Researcher: This site is mostly loop, with exposed backbone groups, tyrosine rings and acidic side chains, so a binder must satisfy polar groups while also covering nonpolar ones. It belongs to a 4-fold beta flower domain-containing protein from a Chloroflexota bacterium.

The target sequence is: MAKKKRKERPGYIWNTYGDWCATLVDGHIWDLRGNWIGWIDENRDVYKADGEWIGTLSRDMRILRKRTARSRALQEHIPETPPKPELPARATLPPSFAELTYSEIDVLEEDPQAFQRISDLKKDMD

The starting minibinder, 83 residues long, is: LSLLMKEFLEEARKLIGDEEYYEAKRAFEESKNDEEILKVMRKLKKLVETKEGYPEFFFDVMIERMERIWKRHLERAERGLIQ

Predicted complex (target, then binder):
Amino acid sequence: MAKKKRKERPGYIWNTYGDWCATLVDGHIWDLRGNWIGWIDENRDVYKADGEWIGTLSRDMRILRKRTARSRALQEHIPETPPKPELPARATLPPSFAELTYSEIDVLEEDPQAFQRISDLKKDMD
Amino acid sequence: LSLLMKEFLEEARKLIGDEEYYEAKRAFEESKNDEEILKVMRKLKKLVETKEGYPEFFFDVMIERMERIWKRHLERAERGLIQ
């Protein structure tokens, strides 16, 4: 039998109001309908399927950015859509979220359509 | 006081004197629910919005955050009563 790493349990991505917004599995992000919508990198930076950076995944599993965060060029290396994993039908209860300072933005609260919106950014954003 | 109320007060302090600051702080401390907190925030915003150096977005954003907290608490109370 081939050795396999034990997969982590799915992560639930929330907004601050405790709504379940997406599911994280092995670094890839799936919407509630099971569509692949993005991924995170080793720094927990969150990218949409088109390569747009939208924020950083916090310890309490919200997508946060600083209010002053600058736009980034689109990520040109987009991973292949992974095979669809087993996804939960229901989330657990949301955790208690840390309060946000003014400088922190909950991306999915500010823009619930962030993953669906097609980026108009260009790679030469200077 | 919560982080939200502390941050709101700290920003307002840049625009008002000590008397008005301590009055607002006491009003927050005496608030018993989200609705009372919002009334204090709105009153304080009206006081500071005419001052030189008033920030363009801060007070409105923080009030909106508190409004969403209140709405969420009301929604959770309604679910609890139904369930």

How do the two meet?

Modeller: Every structure and every effect on binding here is computed, with nothing measured. In the binder's first helix, Leu3 and Leu4 make backbone hydrogen bonds to target Glu99, while Glu7 lies against target Thr101 and Tyr102 and bonds to the latter's backbone. In its fourth helix, Phe58, Val61 and Met62 gather around target Tyr102. Further along, Arg65 bonds to the backbone of target Thr101 and Glu104, Arg68 pairs with target Glu109, and Arg72 meets target Tyr17. Each round is compared with the template, meaning the best design so far.

Researcher: What happens with F57K, F58R, R68K and R76N?

Modeller: The variant is predicted to bind far worse, and has no reliable placement. In the template, Phe58 rests on target Tyr102, while Arg68 touches target Tyr17 and forms a salt bridge with Glu109. Trading an aromatic ring for a charge may spoil the packing, but the four mutations cannot be separated.

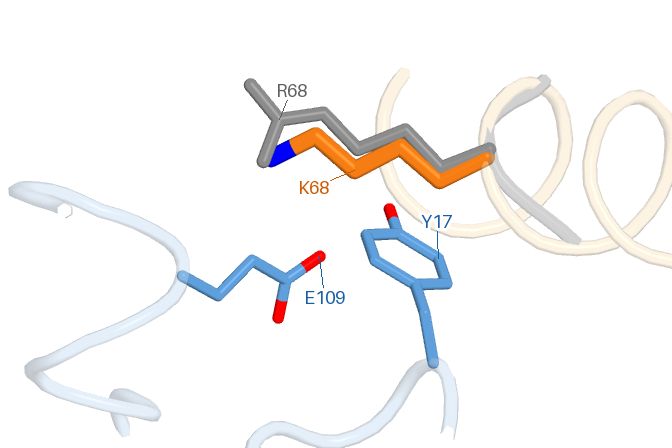
R68K overlaid on the template's pose near target Tyr17 and Glu109, with the old side chain gray, the new one orange and target residues blue. Here and below, any dashes link polar atoms that lie close in one sampled model; the description keeps to bonds found in a majority of the models.

Researcher: And F57D with E64K?

Modeller: The modelled interface improves, and this becomes the template. Phe57, in a binder loop, only grazes target Tyr102, whereas Asp57 hydrogen-bonds to it. A carboxylate is a natural partner for a tyrosine hydroxyl. Binder position 64 has no lasting contact before or after, though its charge reversal could contribute.

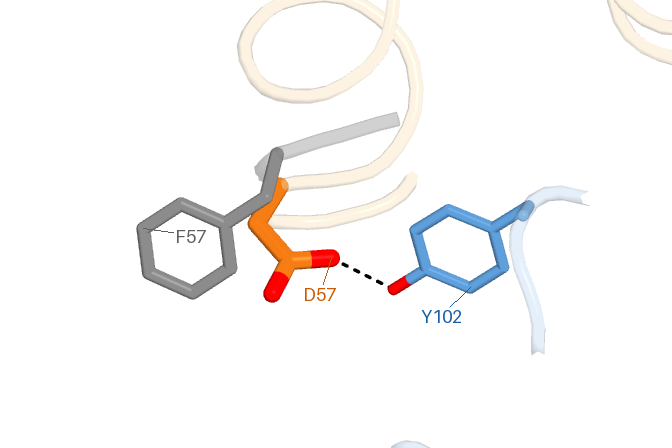
F57D beside target Tyr102.

Researcher: What about L3F and F58Y?

Modeller: Together they are predicted to be strongly deleterious. Leu3's packing and backbone bond with target Glu99 give way to Phe3 lying on target Thr101. Tyr58 still meets target Tyr102, but binder Glu7 stops packing there. The bulkier side chains may disturb how the first helix sits.

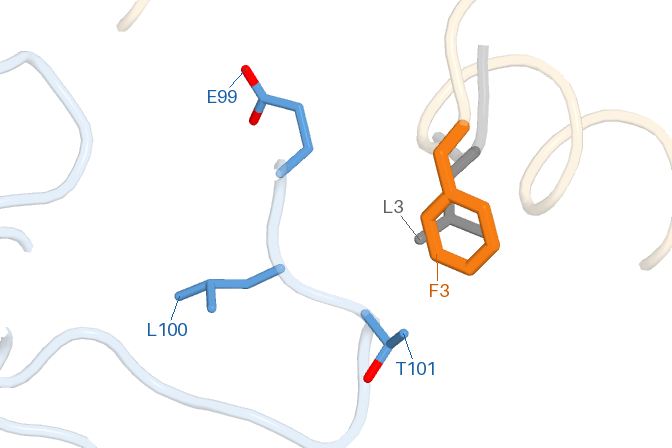
L3F with target Glu99, Leu100 and Thr101.

Researcher: How do L3A, E7M, V61I and R76L fare?

Modeller: Predicted binding is far worse, with no dependable bound arrangement. All four replace contacting residues: Leu3 at target Glu99, Glu7 and Val61 at target Tyr102, and Arg76, which in this template bonds to the backbone of target Tyr17. Methionine and leucine are poor substitutes for hydrogen-bonding side chains, which may be part of the cost.

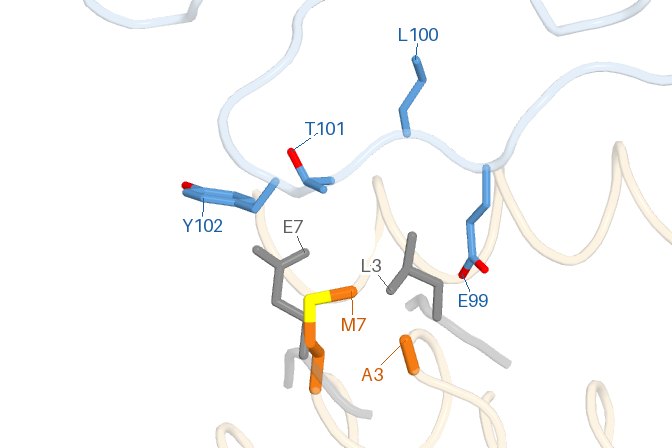
E7M and L3A along target residues Glu99 to Tyr102.

Researcher: What does I69K do?

Modeller: It is predicted to be beneficial, and is carried forward. On the fourth helix, Ile69 hardly reaches target Tyr17, but Lys69 lies against it. Lysine's long, flexible chain can probably cover the ring while keeping its charged tip in water.

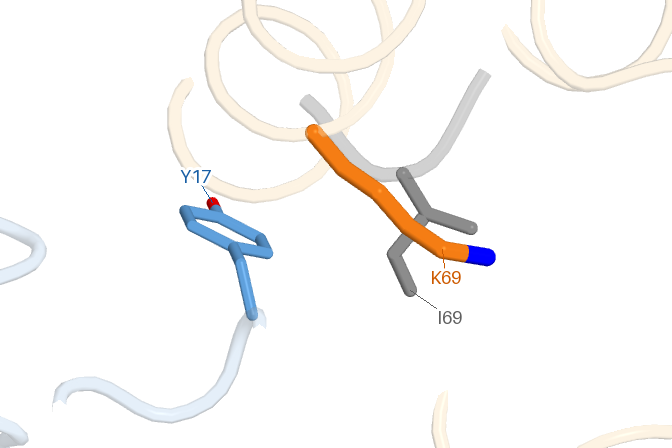
I69K beside target Tyr17.

Researcher: And E7D with R76K?

Modeller: The modelled interface deteriorates. Asp7, one carbon shorter, loses the backbone bond to target Tyr102 and only brushes that loop. Lys76 keeps the bond to the backbone of target Tyr17, but lacks the salt bridge Arg76 now makes with target Asp19. Both charges are conserved, so reach and geometry seem to matter.

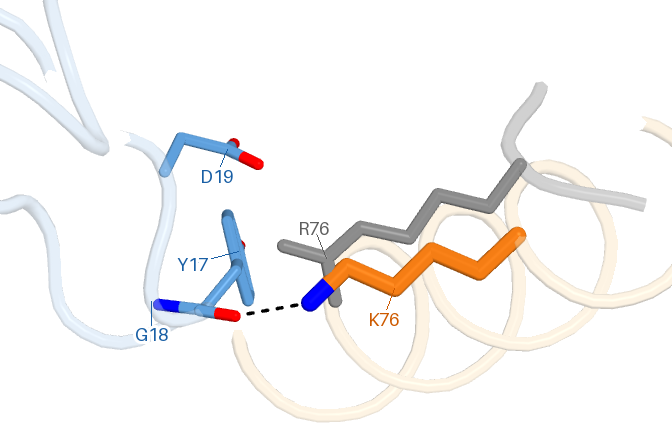
R76K with target Tyr17, Gly18 and Asp19.

Researcher: What comes of K69V and R72E?

Modeller: This pair is predicted to bind much worse. Val69 loses hold of target Tyr17. Arg72 packs against that tyrosine and pairs with target Asp19, whereas Glu72 merely skims target Thr16 and Phe97. Binder Arg65 and Arg76 lose bonds too. Repulsion from Asp19 is plausible, alongside the lost packing.

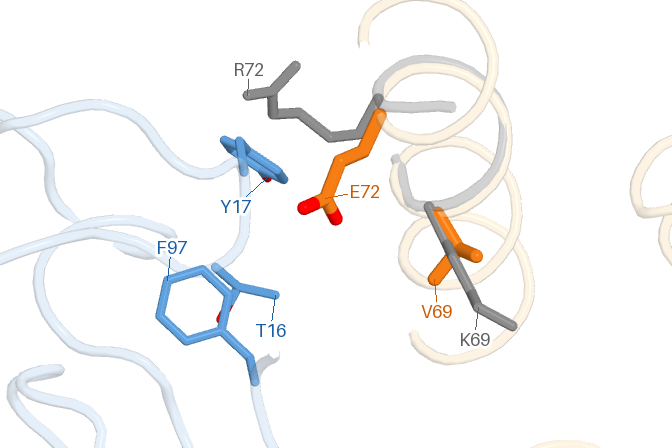
R72E and K69V near target Thr16, Tyr17 and Phe97, with the old binder overlaid on the new pose.

Researcher: What about S2N, L4F, E7K and R72H?

Modeller: They are predicted to be highly deleterious, leaving the binder's position uncertain. In the template, Ser2 and Leu4 sit by target Glu99, Glu7 bonds to target Tyr102, and Arg72 pairs with target Asp19. Lysine cannot accept glutamate's hydrogen bond, and histidine is short and mostly uncharged, so both ends of the interface may suffer.

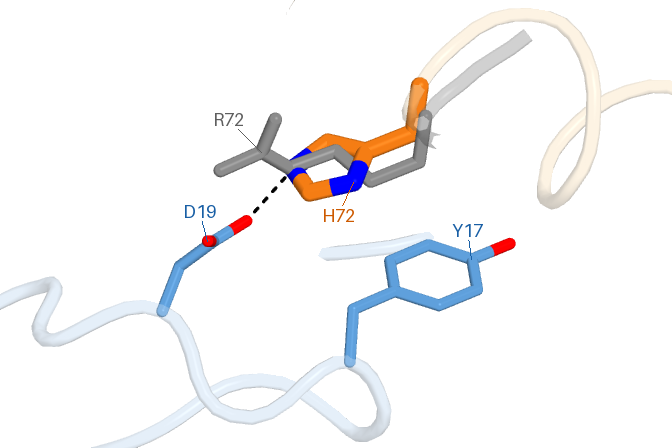
R72H with target Tyr17 and Asp19.

Researcher: And R76N alone?

Modeller: It is predicted to bind worse. Arg76, late in the fourth helix, reaches target Asp19 and the backbone of Tyr17, while Asn76 finds no stable partner, probably because it is too short. Binder Arg65 also loses a salt bridge with target Glu110.

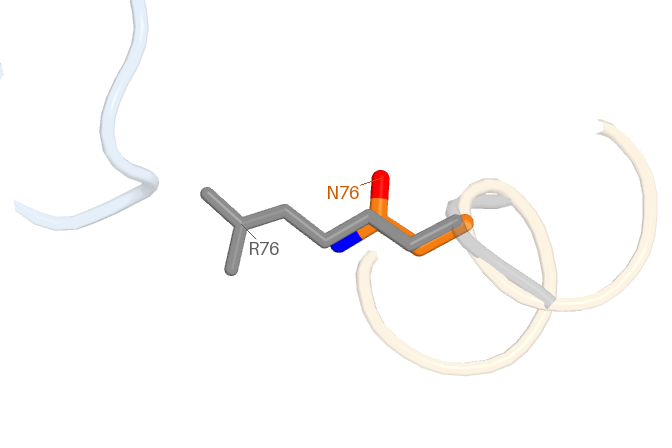
R76N, with the old binder overlaid on the new pose.

Researcher: How does W70M fare?

Modeller: The mutation is predicted to be deleterious. Neither side chain at this fourth-helix position steadily touches the target, so direct contacts do not explain it. The bridge from binder Arg65 to target Glu110 disappears, which suggests an indirect effect.

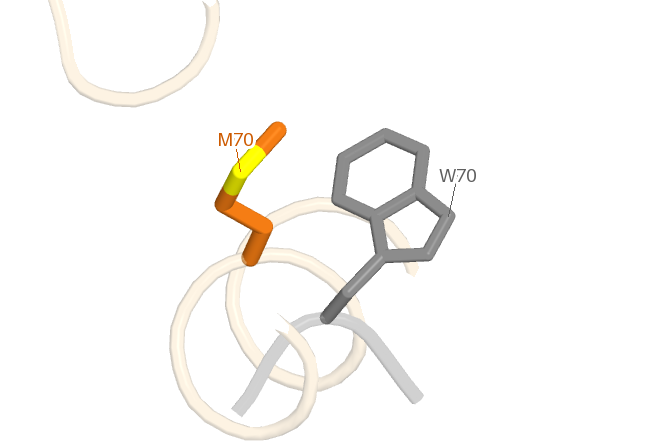
W70M on the binder.

Researcher: What does R76Y do?

Modeller: It is predicted to be neutral, so the template keeps arginine. Tyr76 gives up the bonds to target Tyr17 and Asp19 and settles against target Pro94. Elsewhere, binder Lys69 pairs with target Glu99, and binder Lys71 and Glu75 reach target Tyr17, while Leu3 and Arg65 lose some contacts. Gains and losses appear to cancel.

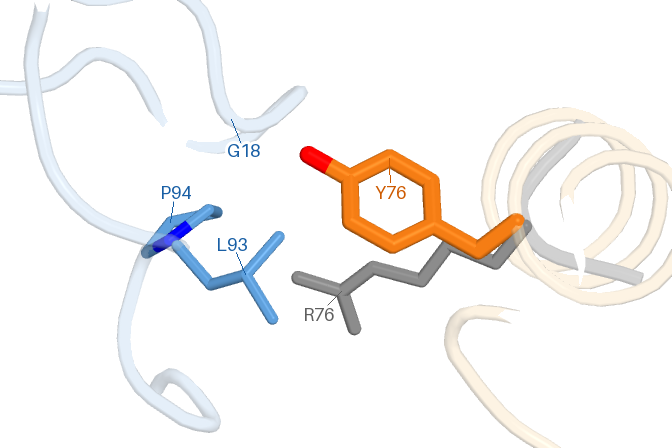
R76Y near target Gly18, Leu93 and Pro94, with the old binder overlaid on the new pose.

Researcher: And D57K with R65V?

Modeller: The modelled interface deteriorates sharply, and no trustworthy pose emerges. Asp57 normally bonds to target Tyr102. Arg65, despite the nearby positive charge of target Arg67, bonds to the backbone of target Leu100, Thr101 and Glu104 and pairs with Glu110. Valine's side chain can do none of that, although D57K may share the blame.

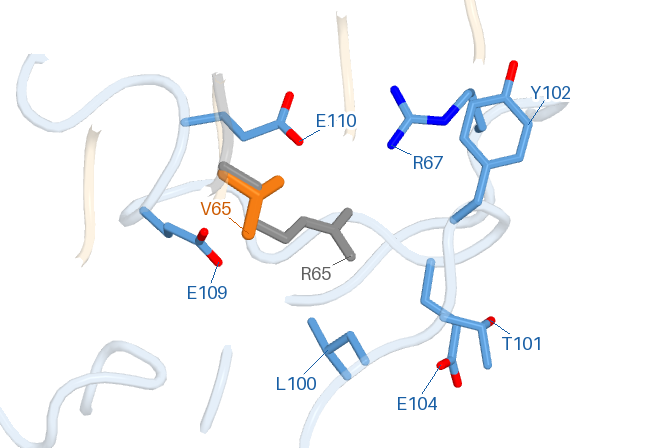
R65V overlaid on the template's pose among target Arg67, Leu100, Thr101, Glu104 and Glu110.

Researcher: What happens with S2Y and R68Y?

Modeller: The variant is predicted to bind far worse. Tyr2 packs against target Glu99, which serine only grazes. Tyr68 turns to target Tyr17, abandoning arginine's salt bridges with target Glu109 and Glu110. The binder shifts, and its Arg65 and Arg72 lose salt bridges too. The added packing seems a poor exchange for those charge pairs.

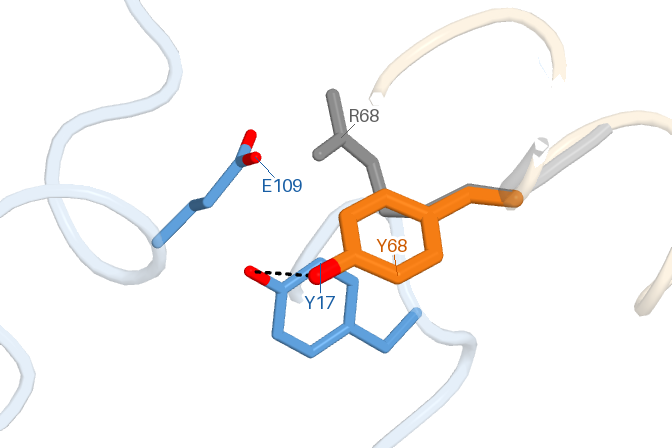
R68Y near target Tyr17 and Glu109, with the old binder overlaid on the new pose.

Researcher: What about D57N?

Modeller: It is predicted to be deleterious. Asn57 has nearly aspartate's shape, yet loses the hydrogen bond to target Tyr102, and binder Arg65 lets go of target Glu110. This single mutation suggests that the charged carboxylate is the better partner for that tyrosine.

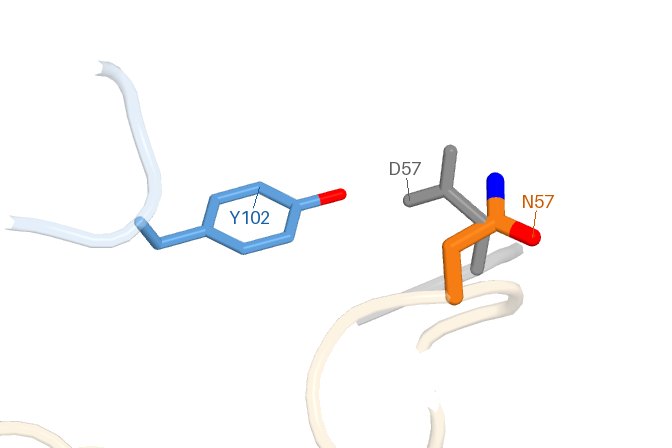
D57N beside target Tyr102.

Researcher: And L4I with R76Q?

Modeller: Predicted binding is worse. Ile4 keeps the backbone bond to target Glu99 and adds packing, and binder Lys69 gains a salt bridge there. Gln76 still bonds to the backbone of target Tyr17 but cannot form a salt bridge with Asp19, a loss that may outweigh the gains.

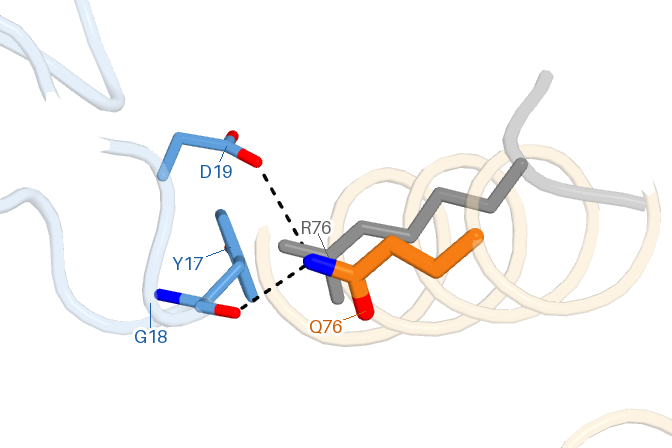
R76Q with target Tyr17, Gly18 and Asp19.

Researcher: How do L4A, I16V, K25R and R76Y fare?

Modeller: The variant is predicted to bind better, and all four enter the template. Tyr76 trades arginine's polar contacts for target Leu93 and Pro94, a nonpolar surface suited to a ring. Ala4 packs against target Glu99, and binder Ser2 bonds to it, as the backbone bonds from positions 3 and 4 disappear. Binder positions 16 and 25 stay off the interface. Since R76Y alone is neutral, its companions appear to matter, but which of them is unclear.

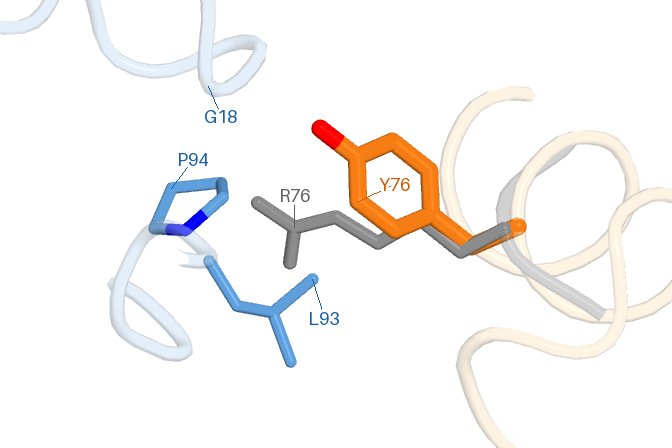
R76Y by target Gly18, Leu93 and Pro94, with the old binder superimposed on the new pose.

Researcher: What comes of A4T, R65G, E75V and L81V?

Modeller: They are predicted to be severely deleterious, with no credible placement. In the template, Ala4 touches target Glu99, Glu75 bonds to target Tyr17, and Leu81 rests on target Leu93. Glycine removes Arg65's bonds to the target backbone and tends to destabilize helices, making it one suspect among four.

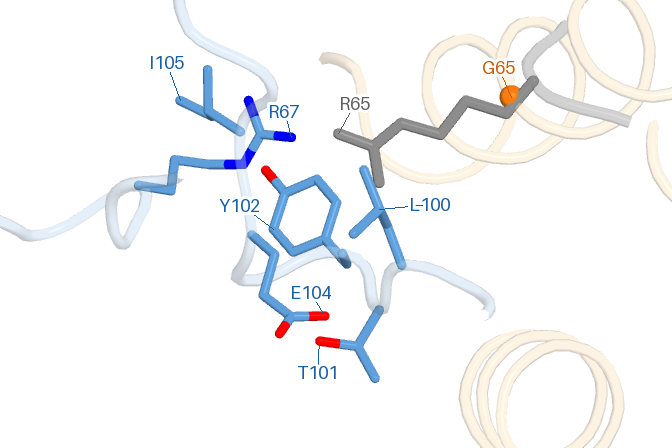
R65G among target Arg67, Thr101, Tyr102 and Glu104.

Researcher: And A4Y, E7Y, R65H and Y76M?

Modeller: This variant is predicted to bind far worse, and its pose is unresolved. It replaces Glu7 and Arg65, which both bond to target backbone, adds bulk beside target Glu99, and removes the ring from target Leu93 and Pro94. Any of these could contribute.

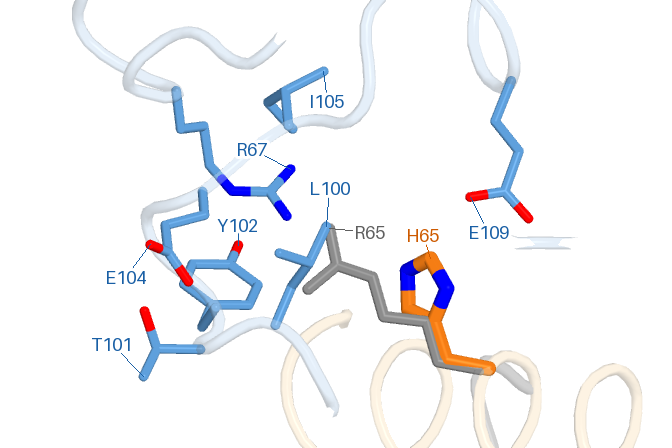
R65H overlaid on the template's pose near target Arg67, Thr101, Glu104 and Glu109.

Researcher: Which design is best overall?

Modeller: The one carrying L4A, I16V, K25R, F57D, E64K, I69K and R76Y. It is predicted to bind far better than the start, and its interface is modelled with confidence.

Its sequence is: LSLAMKEFLEEARKLVGDEEYYEARRAFEESKNDEEILKVMRKLKKLVETKEGYPEDFFDVMIKRMERKWKRHLEYAERGLIQ

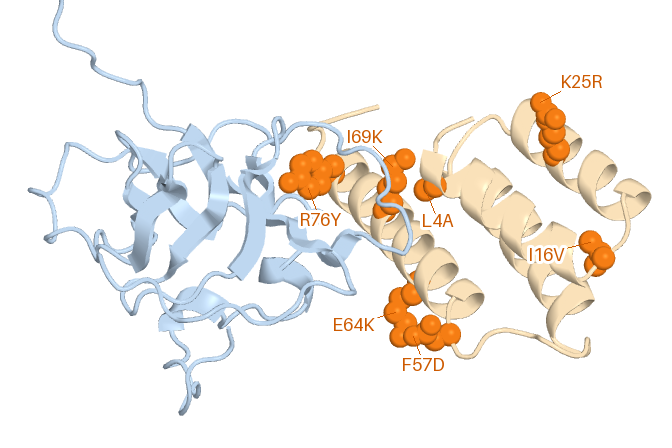
The final complex, with the target pale blue, the binder pale orange and side chains that differ from the start as orange spheres.

Researcher: What does this target want from a binder?

Modeller: The predictions favor enclosing target Tyr102 with nonpolar Phe58, Val61 and Met62, plus aspartate at 57 for a hydrogen bond. They favor long polar side chains, Glu7 and Arg65, for the exposed target backbone, Arg68 for target Glu109, and Arg72 for target Tyr17, although those four are only ever mutated alongside others. Lysine is preferred to isoleucine at 69, and ends up paired with target Glu99. Position 76 suits either arginine reaching target Asp19 or tyrosine covering target Leu93 and Pro94. The predictions argue against shortening the long polar side chains, neutralizing Asp57, putting an acid at 72, or assuming that Trp70 is dispensable because it makes no steady contact.